Target, a PilZ domain-containing protein from Bradyrhizobium: MTEKRAAQRYRVFKGGTITFENNGIACTVRNMSAGGAAIDLDGPGTLPQSFTLSIARDNFVRTCRPVWRSDRRVGLAFVQ

Starting design, a 67-residue minibinder: MSKRFKELVKLFKENPMSEEINQELLSLFKGGELTSSEEKKVFYDLSDGMTDPAFDEFEEFMAKKNQ

Here is the predicted structure of the unmutated complex.
Amino acid sequence: MTEKRAAQRYRVFKGGTITFENNGIACTVRNMSAGGAAIDLDGPGTLPQSFTLSIARDNFVRTCRPVWRSDRRVGLAFVQ
Amino acid sequence: MSKRFKELVKLFKENPMSEEINQELLSLFKGGELTSSEEKKVFYDLSDGMTDPAFDEFEEFMAKKNQ
């Protein structure tokens, strides 16, 4: 039997930045858990399969991959 | 917005911790009942407040669609 732990998810609503290669896209981080986050991108653009999410105010920096996307709304997973 | 979706949105805002209401909203979404971009945006915004079981199921559904 595979045990699943429900990840506690909480509302954040903080500004963040998605960084990859020589690019940065501003975003709003809407909610977060230990394993991932949901964000709103402030601009258009295609995300690569690996990028960094940073929240400067919290000194938060994590490598991420996209899990799903609909328009500017993106679900991402943190990579260990 | 459809009549049922509008009703569920109202019920969700009144009691966002109701698992029954969460699962009904999710069922409409997964069943393709939300056809307009406006309806989908409303659902995505509400998802910030969904119960953990419903949100986890929502993300699993979205991840499968993106494969």

The site lay across the target's strands and an adjoining loop, and it was rich in arginine. In the starting complex, the binder's third helix faced target R30, N31, S70 and R73, while its fourth helix ran from target R9 in the loop to W68 on a strand. All structures and outcomes here were computed, and none has been tested experimentally. Each trial made one binder mutation in the parent sequence, meaning the best design up to that point.

## Trial 1: E59→F

Incorporating E59→F was predicted to reduce affinity. The glutamate, in the fourth helix, had hydrogen-bonded to target W68. Phenylalanine cannot make that bond, which may explain the loss, although the variant could not be placed reliably on the target. E59 stayed.

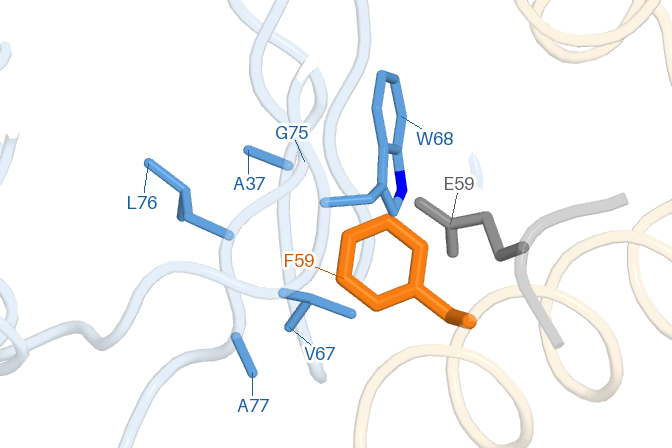
E59→F near target V67, W68 and G75, with the old side chain gray, the new one orange and target residues blue. Only one of the repeated predictions is pictured each time, with dashes for its possible hydrogen bonds; some don't hold up in repeat predictions, and the text doesn't count them.

## Trial 2: G49→N

With G49→N, the binder appeared in the prediction to bind more tightly. The glycine, at the end of the third helix, had only grazed target R11. Asparagine lay against that arginine and hydrogen-bonded to it, so its polar amide probably put an underused part of the loop to work. The mutation entered the parent sequence.

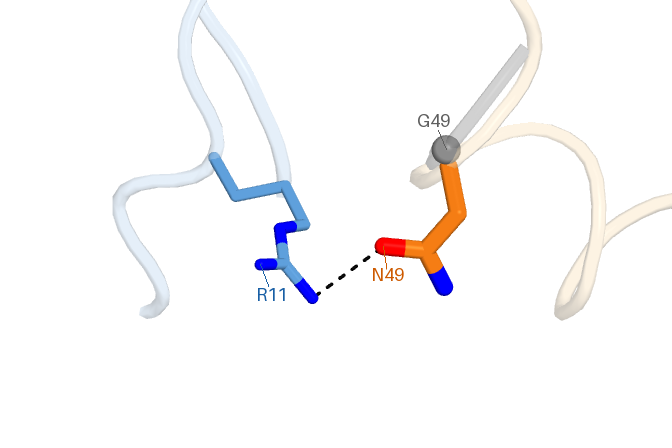
G49→N beside target R11.

## Trial 3: M62→Y

As long as it carried M62→Y, the binder was expected to fall far behind the parent sequence. M62 had rested against target W68 from the fourth helix. No dependable complex emerged with tyrosine, whose rigid ring perhaps could not fit the tryptophan as flexible methionine had.

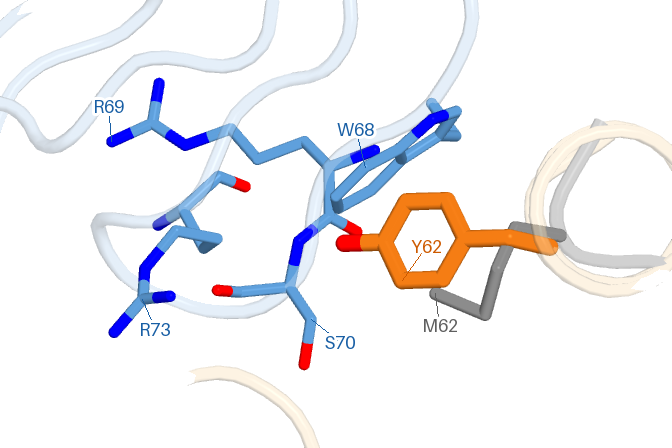
M62→Y laid onto the parent's pose, with target W68, R69, S70 and R73.

## Trial 4: M62→R

Introducing M62→R sharply lowered predicted affinity and left the binding mode uncertain. Arginine is flexible, but it would bring positive charge to the contact with target W68, on an already basic surface. Both replacements suggested a preference for a nonpolar side chain of moderate size, and M62 was retained.

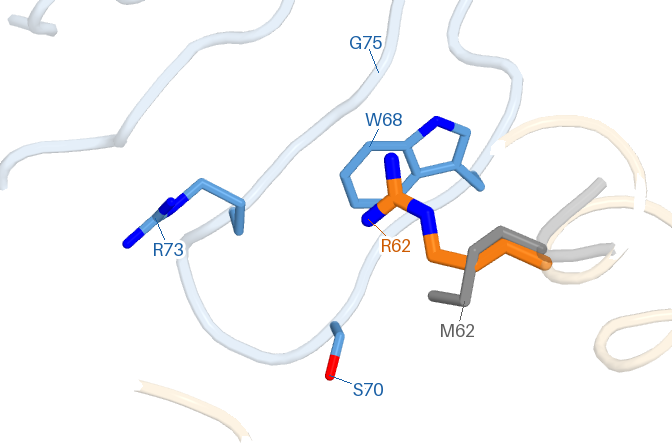
M62→R superimposed on the parent's pose, with target W68, S70, R73 and G75.

## Trial 5: Y44→D

Incorporating Y44→D cut predicted affinity severely. From the third helix, the tyrosine had packed against target S70 and R73, with a hydrogen bond to S70 and a backbone hydrogen bond to R73. The aspartate variant had no trustworthy placement. Negative charge near an arginine apparently could not replace the ring's reach and surface, so Y44 stayed.

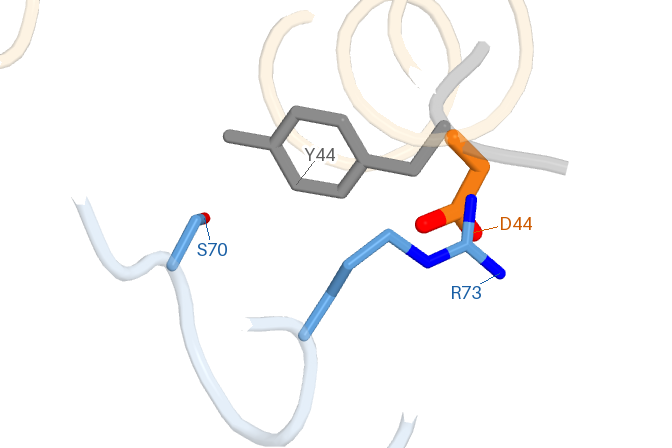
Y44→D beside target S70 and R73.

## Trial 6: F55→V

With F55→V, the modelled binder held the target far less tightly. F55, in the fourth helix, had lain against target R9, a favorable pairing of aromatic ring and arginine. Valine was probably too short to preserve it, though the structure was too uncertain to confirm this. The mutation was dropped.

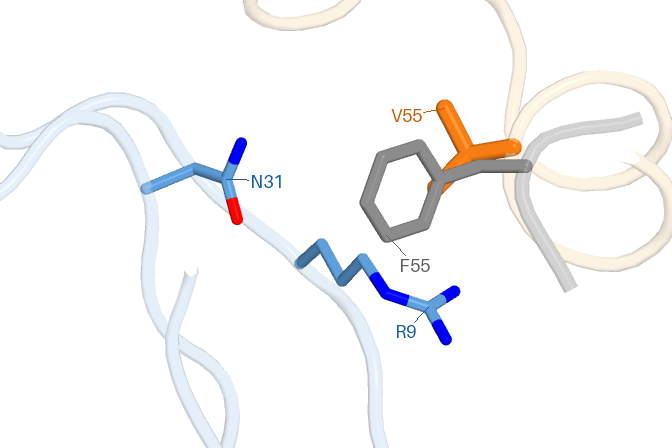
F55→V near target R9 and N31.

## Trial 7: F55→M

With F55→M included, the binder was predicted to trail the parent sequence by a wide margin. Methionine is longer than valine and better suited to a helix, yet it too gave no convincing complex. Hydrophobicity alone seemed insufficient against target R9, and phenylalanine remained.

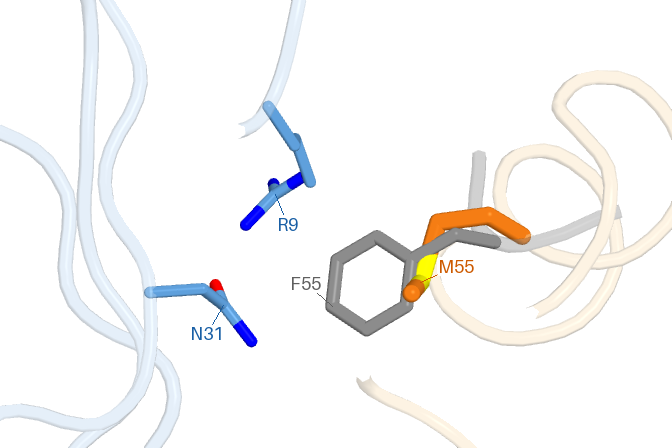
F55→M near target R9 and N31.

## Trial 8: D52→S

Introducing D52→S greatly lowered computed affinity. The aspartate, at the start of the fourth helix, had only brushed target A7, Q8 and R9, and serine made no lasting contact. Such light contacts did not explain so large a loss, although attraction to the basic loop may have mattered. D52 was kept.

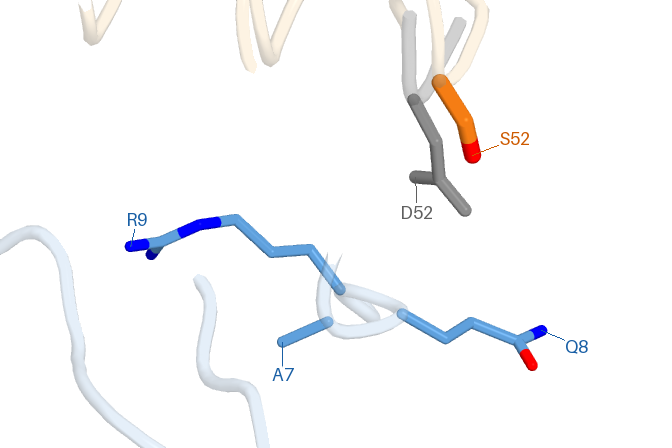
D52→S alongside target A7, Q8 and R9.

## Trial 9: F58→D

Incorporating F58→D was predicted to weaken binding drastically. F58 had packed against target W68, one helical turn from binder M62. The variant's position was unresolved, but a small charged group would be expected to cover the tryptophan poorly and to resist burial. The parent sequence stood.

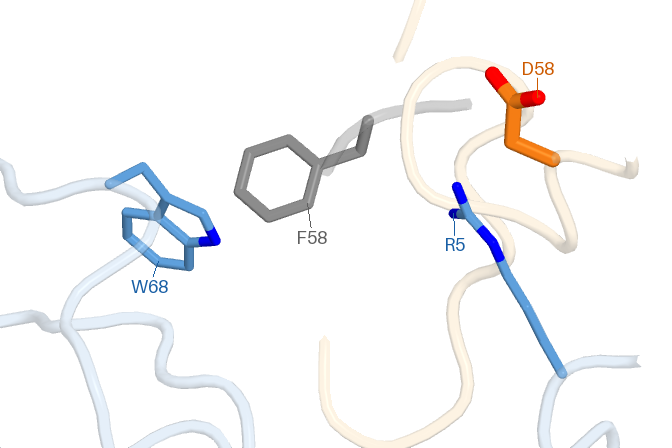
F58→D laid onto the parent's pose, with target R5 and W68.

## Trial 10: D45→Q

With D45→Q, the binder was computed to bind less tightly. D45, in the third helix, had formed salt bridges with target R30 and R73, whereas neutral glutamine merely skimmed R73. Binder D48 picked up a salt bridge to R73, and binder K41 no longer held its positive charge close to that arginine. These shifts apparently fell short of compensating, and D45 stayed.

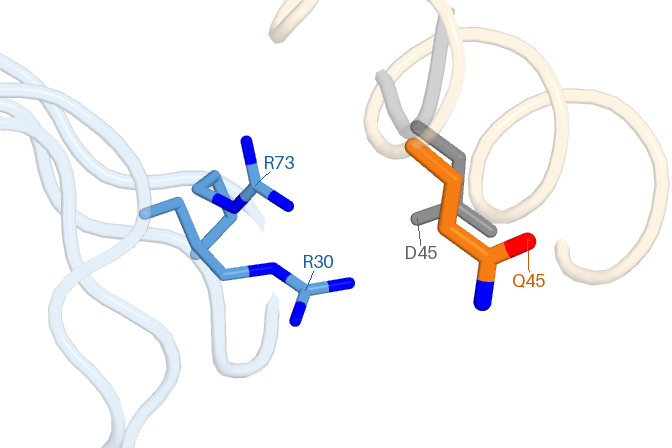
D45→Q with target R30 and R73.

## Trial 11: D48→A

As long as D48→A was present, the binder was expected to bind far more weakly than the parent sequence. This third-helix aspartate had packed against target R11, F13 and R30, formed a salt bridge with R30 and hydrogen-bonded to N31. Alanine yielded no reliable complex, plausibly because a methyl group cannot support that polar network. It was not carried forward.

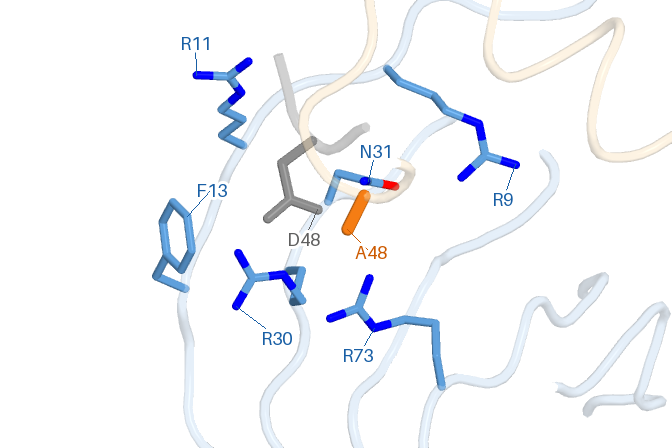
D48→A among target R9, R11, F13, R30, N31 and R73.

## Trial 12: E59→G

Introducing E59→G lowered predicted affinity steeply. In the parent sequence, E59 both hydrogen-bonded to target W68 and leaned against it. Glycine removed the side chain and may also have loosened the fourth helix. The binder's placement became doubtful, and the glutamate was kept.

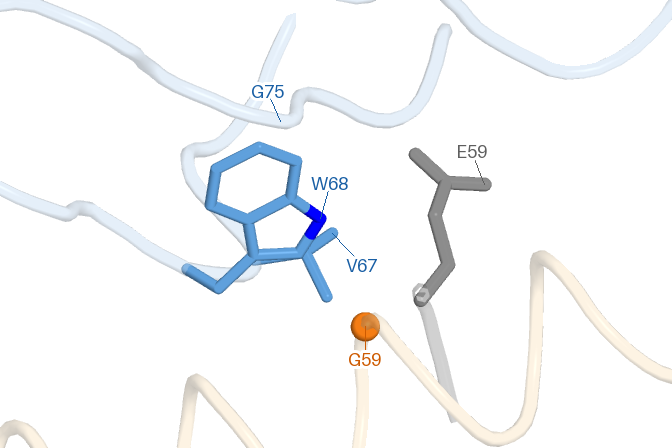
E59→G near target V67, W68 and G75.

## Trial 13: F55→E

Incorporating F55→E brought a large drop in computed affinity. Glutamate could in principle have paired with target R9, but no credible bound arrangement appeared. As at binder position 44, opposite charge seemed a poor substitute for a ring lying against an arginine. F55 remained.

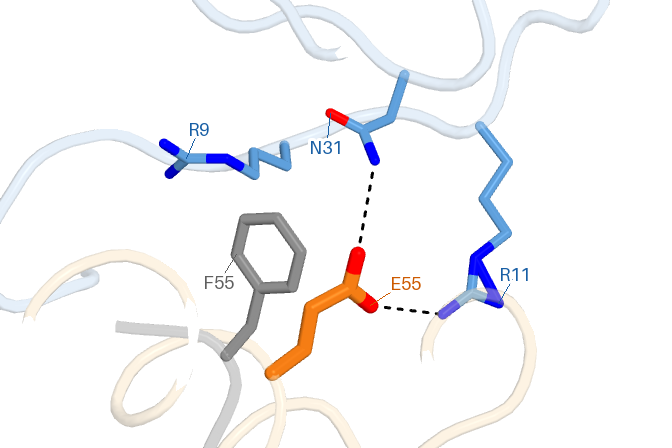
F55→E with target R9, R11 and N31.

## Trial 14: S47→W

With S47→W, the binder appeared far weaker in the prediction. The serine, in the third helix, had made no persistent target contact, so no direct interaction of its own was lost. Tryptophan may have crowded the interface or disturbed the binder's fold, but the complex was too ill-defined to say. Serine stayed.

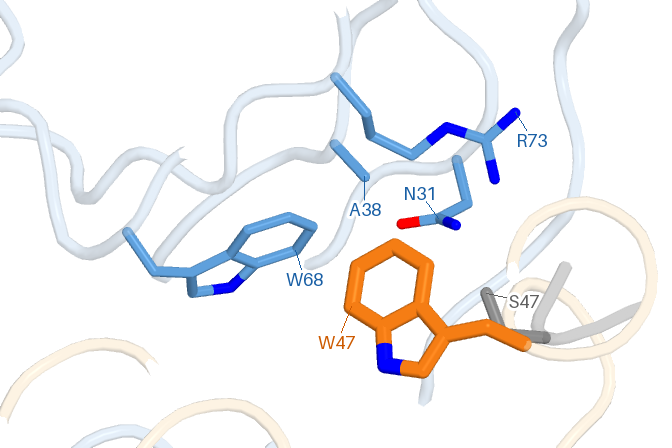
S47→W near target N31, A38, W68 and R73.

## Trial 15: F55→W

Carrying F55→W, the binder was predicted to underperform the parent sequence. Tryptophan preserved the packing against target R9 and also reached A38, and it cost less than valine, methionine or glutamate had. That supported a preference for an aromatic ring. The contacts did not explain the remaining loss, but phenylalanine, perhaps the better size, was retained.

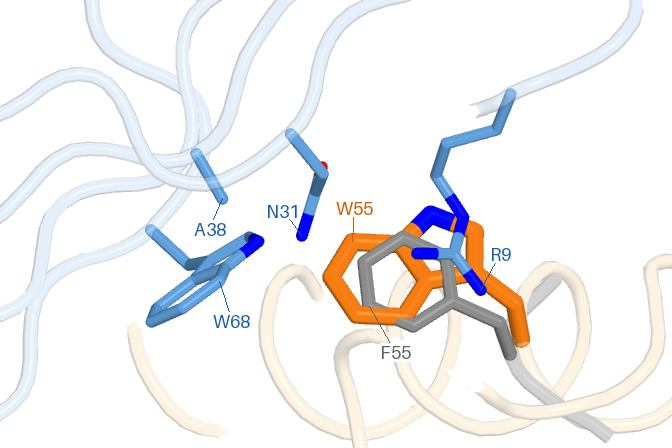
F55→W among target R9, N31, A38 and W68.

## Trial 16: E59→K

Introducing E59→K severely lowered modelled affinity, and no reliable pose emerged. Lysine cannot accept a hydrogen bond from target W68 as glutamate can, and its charge was probably unwelcome on this basic surface. E59 stayed, having fared better than an aromatic residue, glycine and a basic residue.

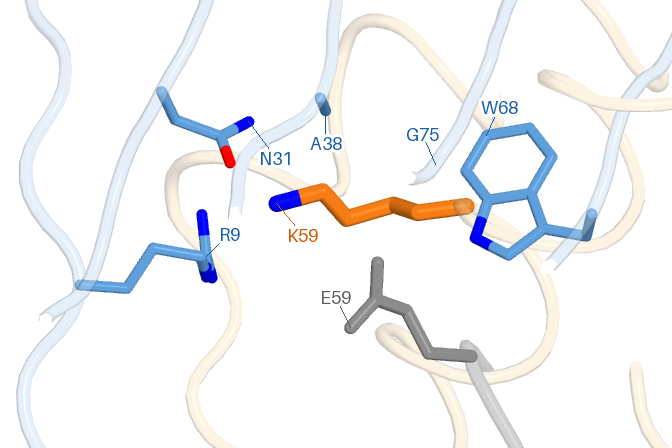
E59→K overlaid on the parent's pose, with target R9, N31, A38, W68 and G75.

## Trial 17: D45→Y

Incorporating D45→Y was predicted to reduce affinity greatly. Like glutamine, tyrosine lacked the charge for salt bridges with target R30 and R73. Its extra bulk may explain why it fared worse, though the bound geometry was uncertain. The parent sequence was unchanged.

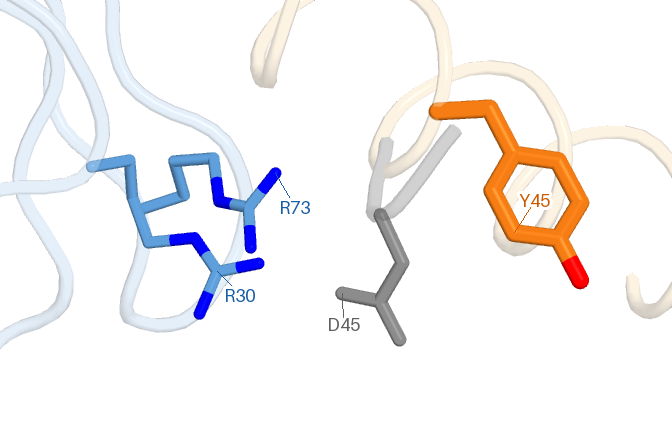
D45→Y beside target R30 and R73.

## Trial 18: P53→K

With P53→K, the binder was predicted to bind more tightly. The proline, early in the fourth helix, had no consistent contact, and lysine only just reached target A6. Binder Y44 also lost its backbone hydrogen bond to target R73. The contacts therefore did not account for the gain, which may have reflected a change in the helix's first turn. K53 joined N49 in the parent sequence.

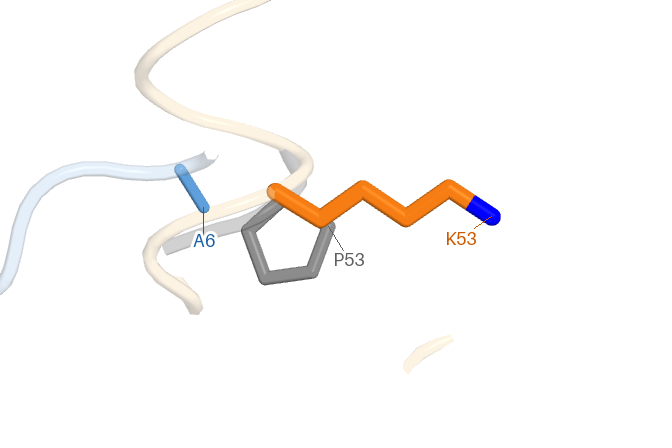
P53→K near target A6.

## Trial 19: G31→S

With G31→S included, the binder was expected to outbind the parent sequence. This position lay in the second helix, where neither residue made sustained contact with the target. Any benefit was presumably indirect, perhaps from a less flexible backbone. The mutation was kept.

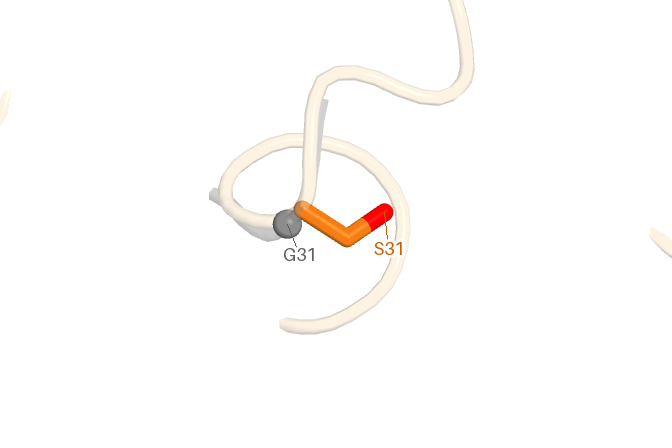
G31→S, with no target residue close enough to be drawn.

## The resulting design

The best design combined G49→N, P53→K and G31→S, and its predicted binding was far better than that of the starting design.

Final sequence: MSKRFKELVKLFKENPMSEEINQELLSLFKSGELTSSEEKKVFYDLSDNMTDKAFDEFEEFMAKKNQ

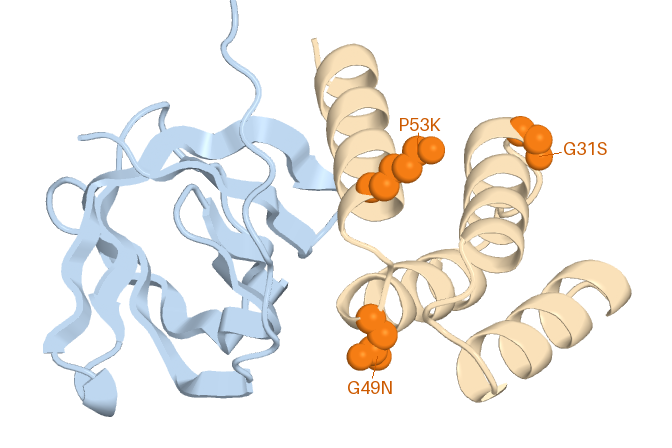
The whole final complex, with the target pale blue, the binder pale orange and the side chains that differ from the start as orange spheres.

## What the target wanted from a binder

The predictions favored meeting the target's arginines with acids in some places and aromatic rings in others. Binder D45 formed salt bridges with target R30 and R73, and binder D48 engaged target R30 and N31. Rings were preferred at binder Y44, against target S70 and R73, and at binder F55, against target R9, where even tryptophan fell short. Along the target loop, the predictions favored a polar amide at binder N49 for target R11 and an aspartate at binder D52, which in the final complex hydrogen-bonded to the backbone of target R9.

Target W68 was the other focus. The favored binder surrounded it with aromatic F58, flexible nonpolar M62 and hydrogen-bonding E59. Binder N66 also packed there but was never varied. Outside the main contacts, lysine was preferred to proline at binder position 53, and serine to glycine at 31, possibly for the sake of the helices.

The predictions argued against removing the binder's acids at 45, 48, 52 and 59, and equally against trading its rings at 44, 55 and 58 for more acids, however basic the site. They also disfavored positive charge at 59 or 62, and bulky rings at 45, 47, 59 or 62.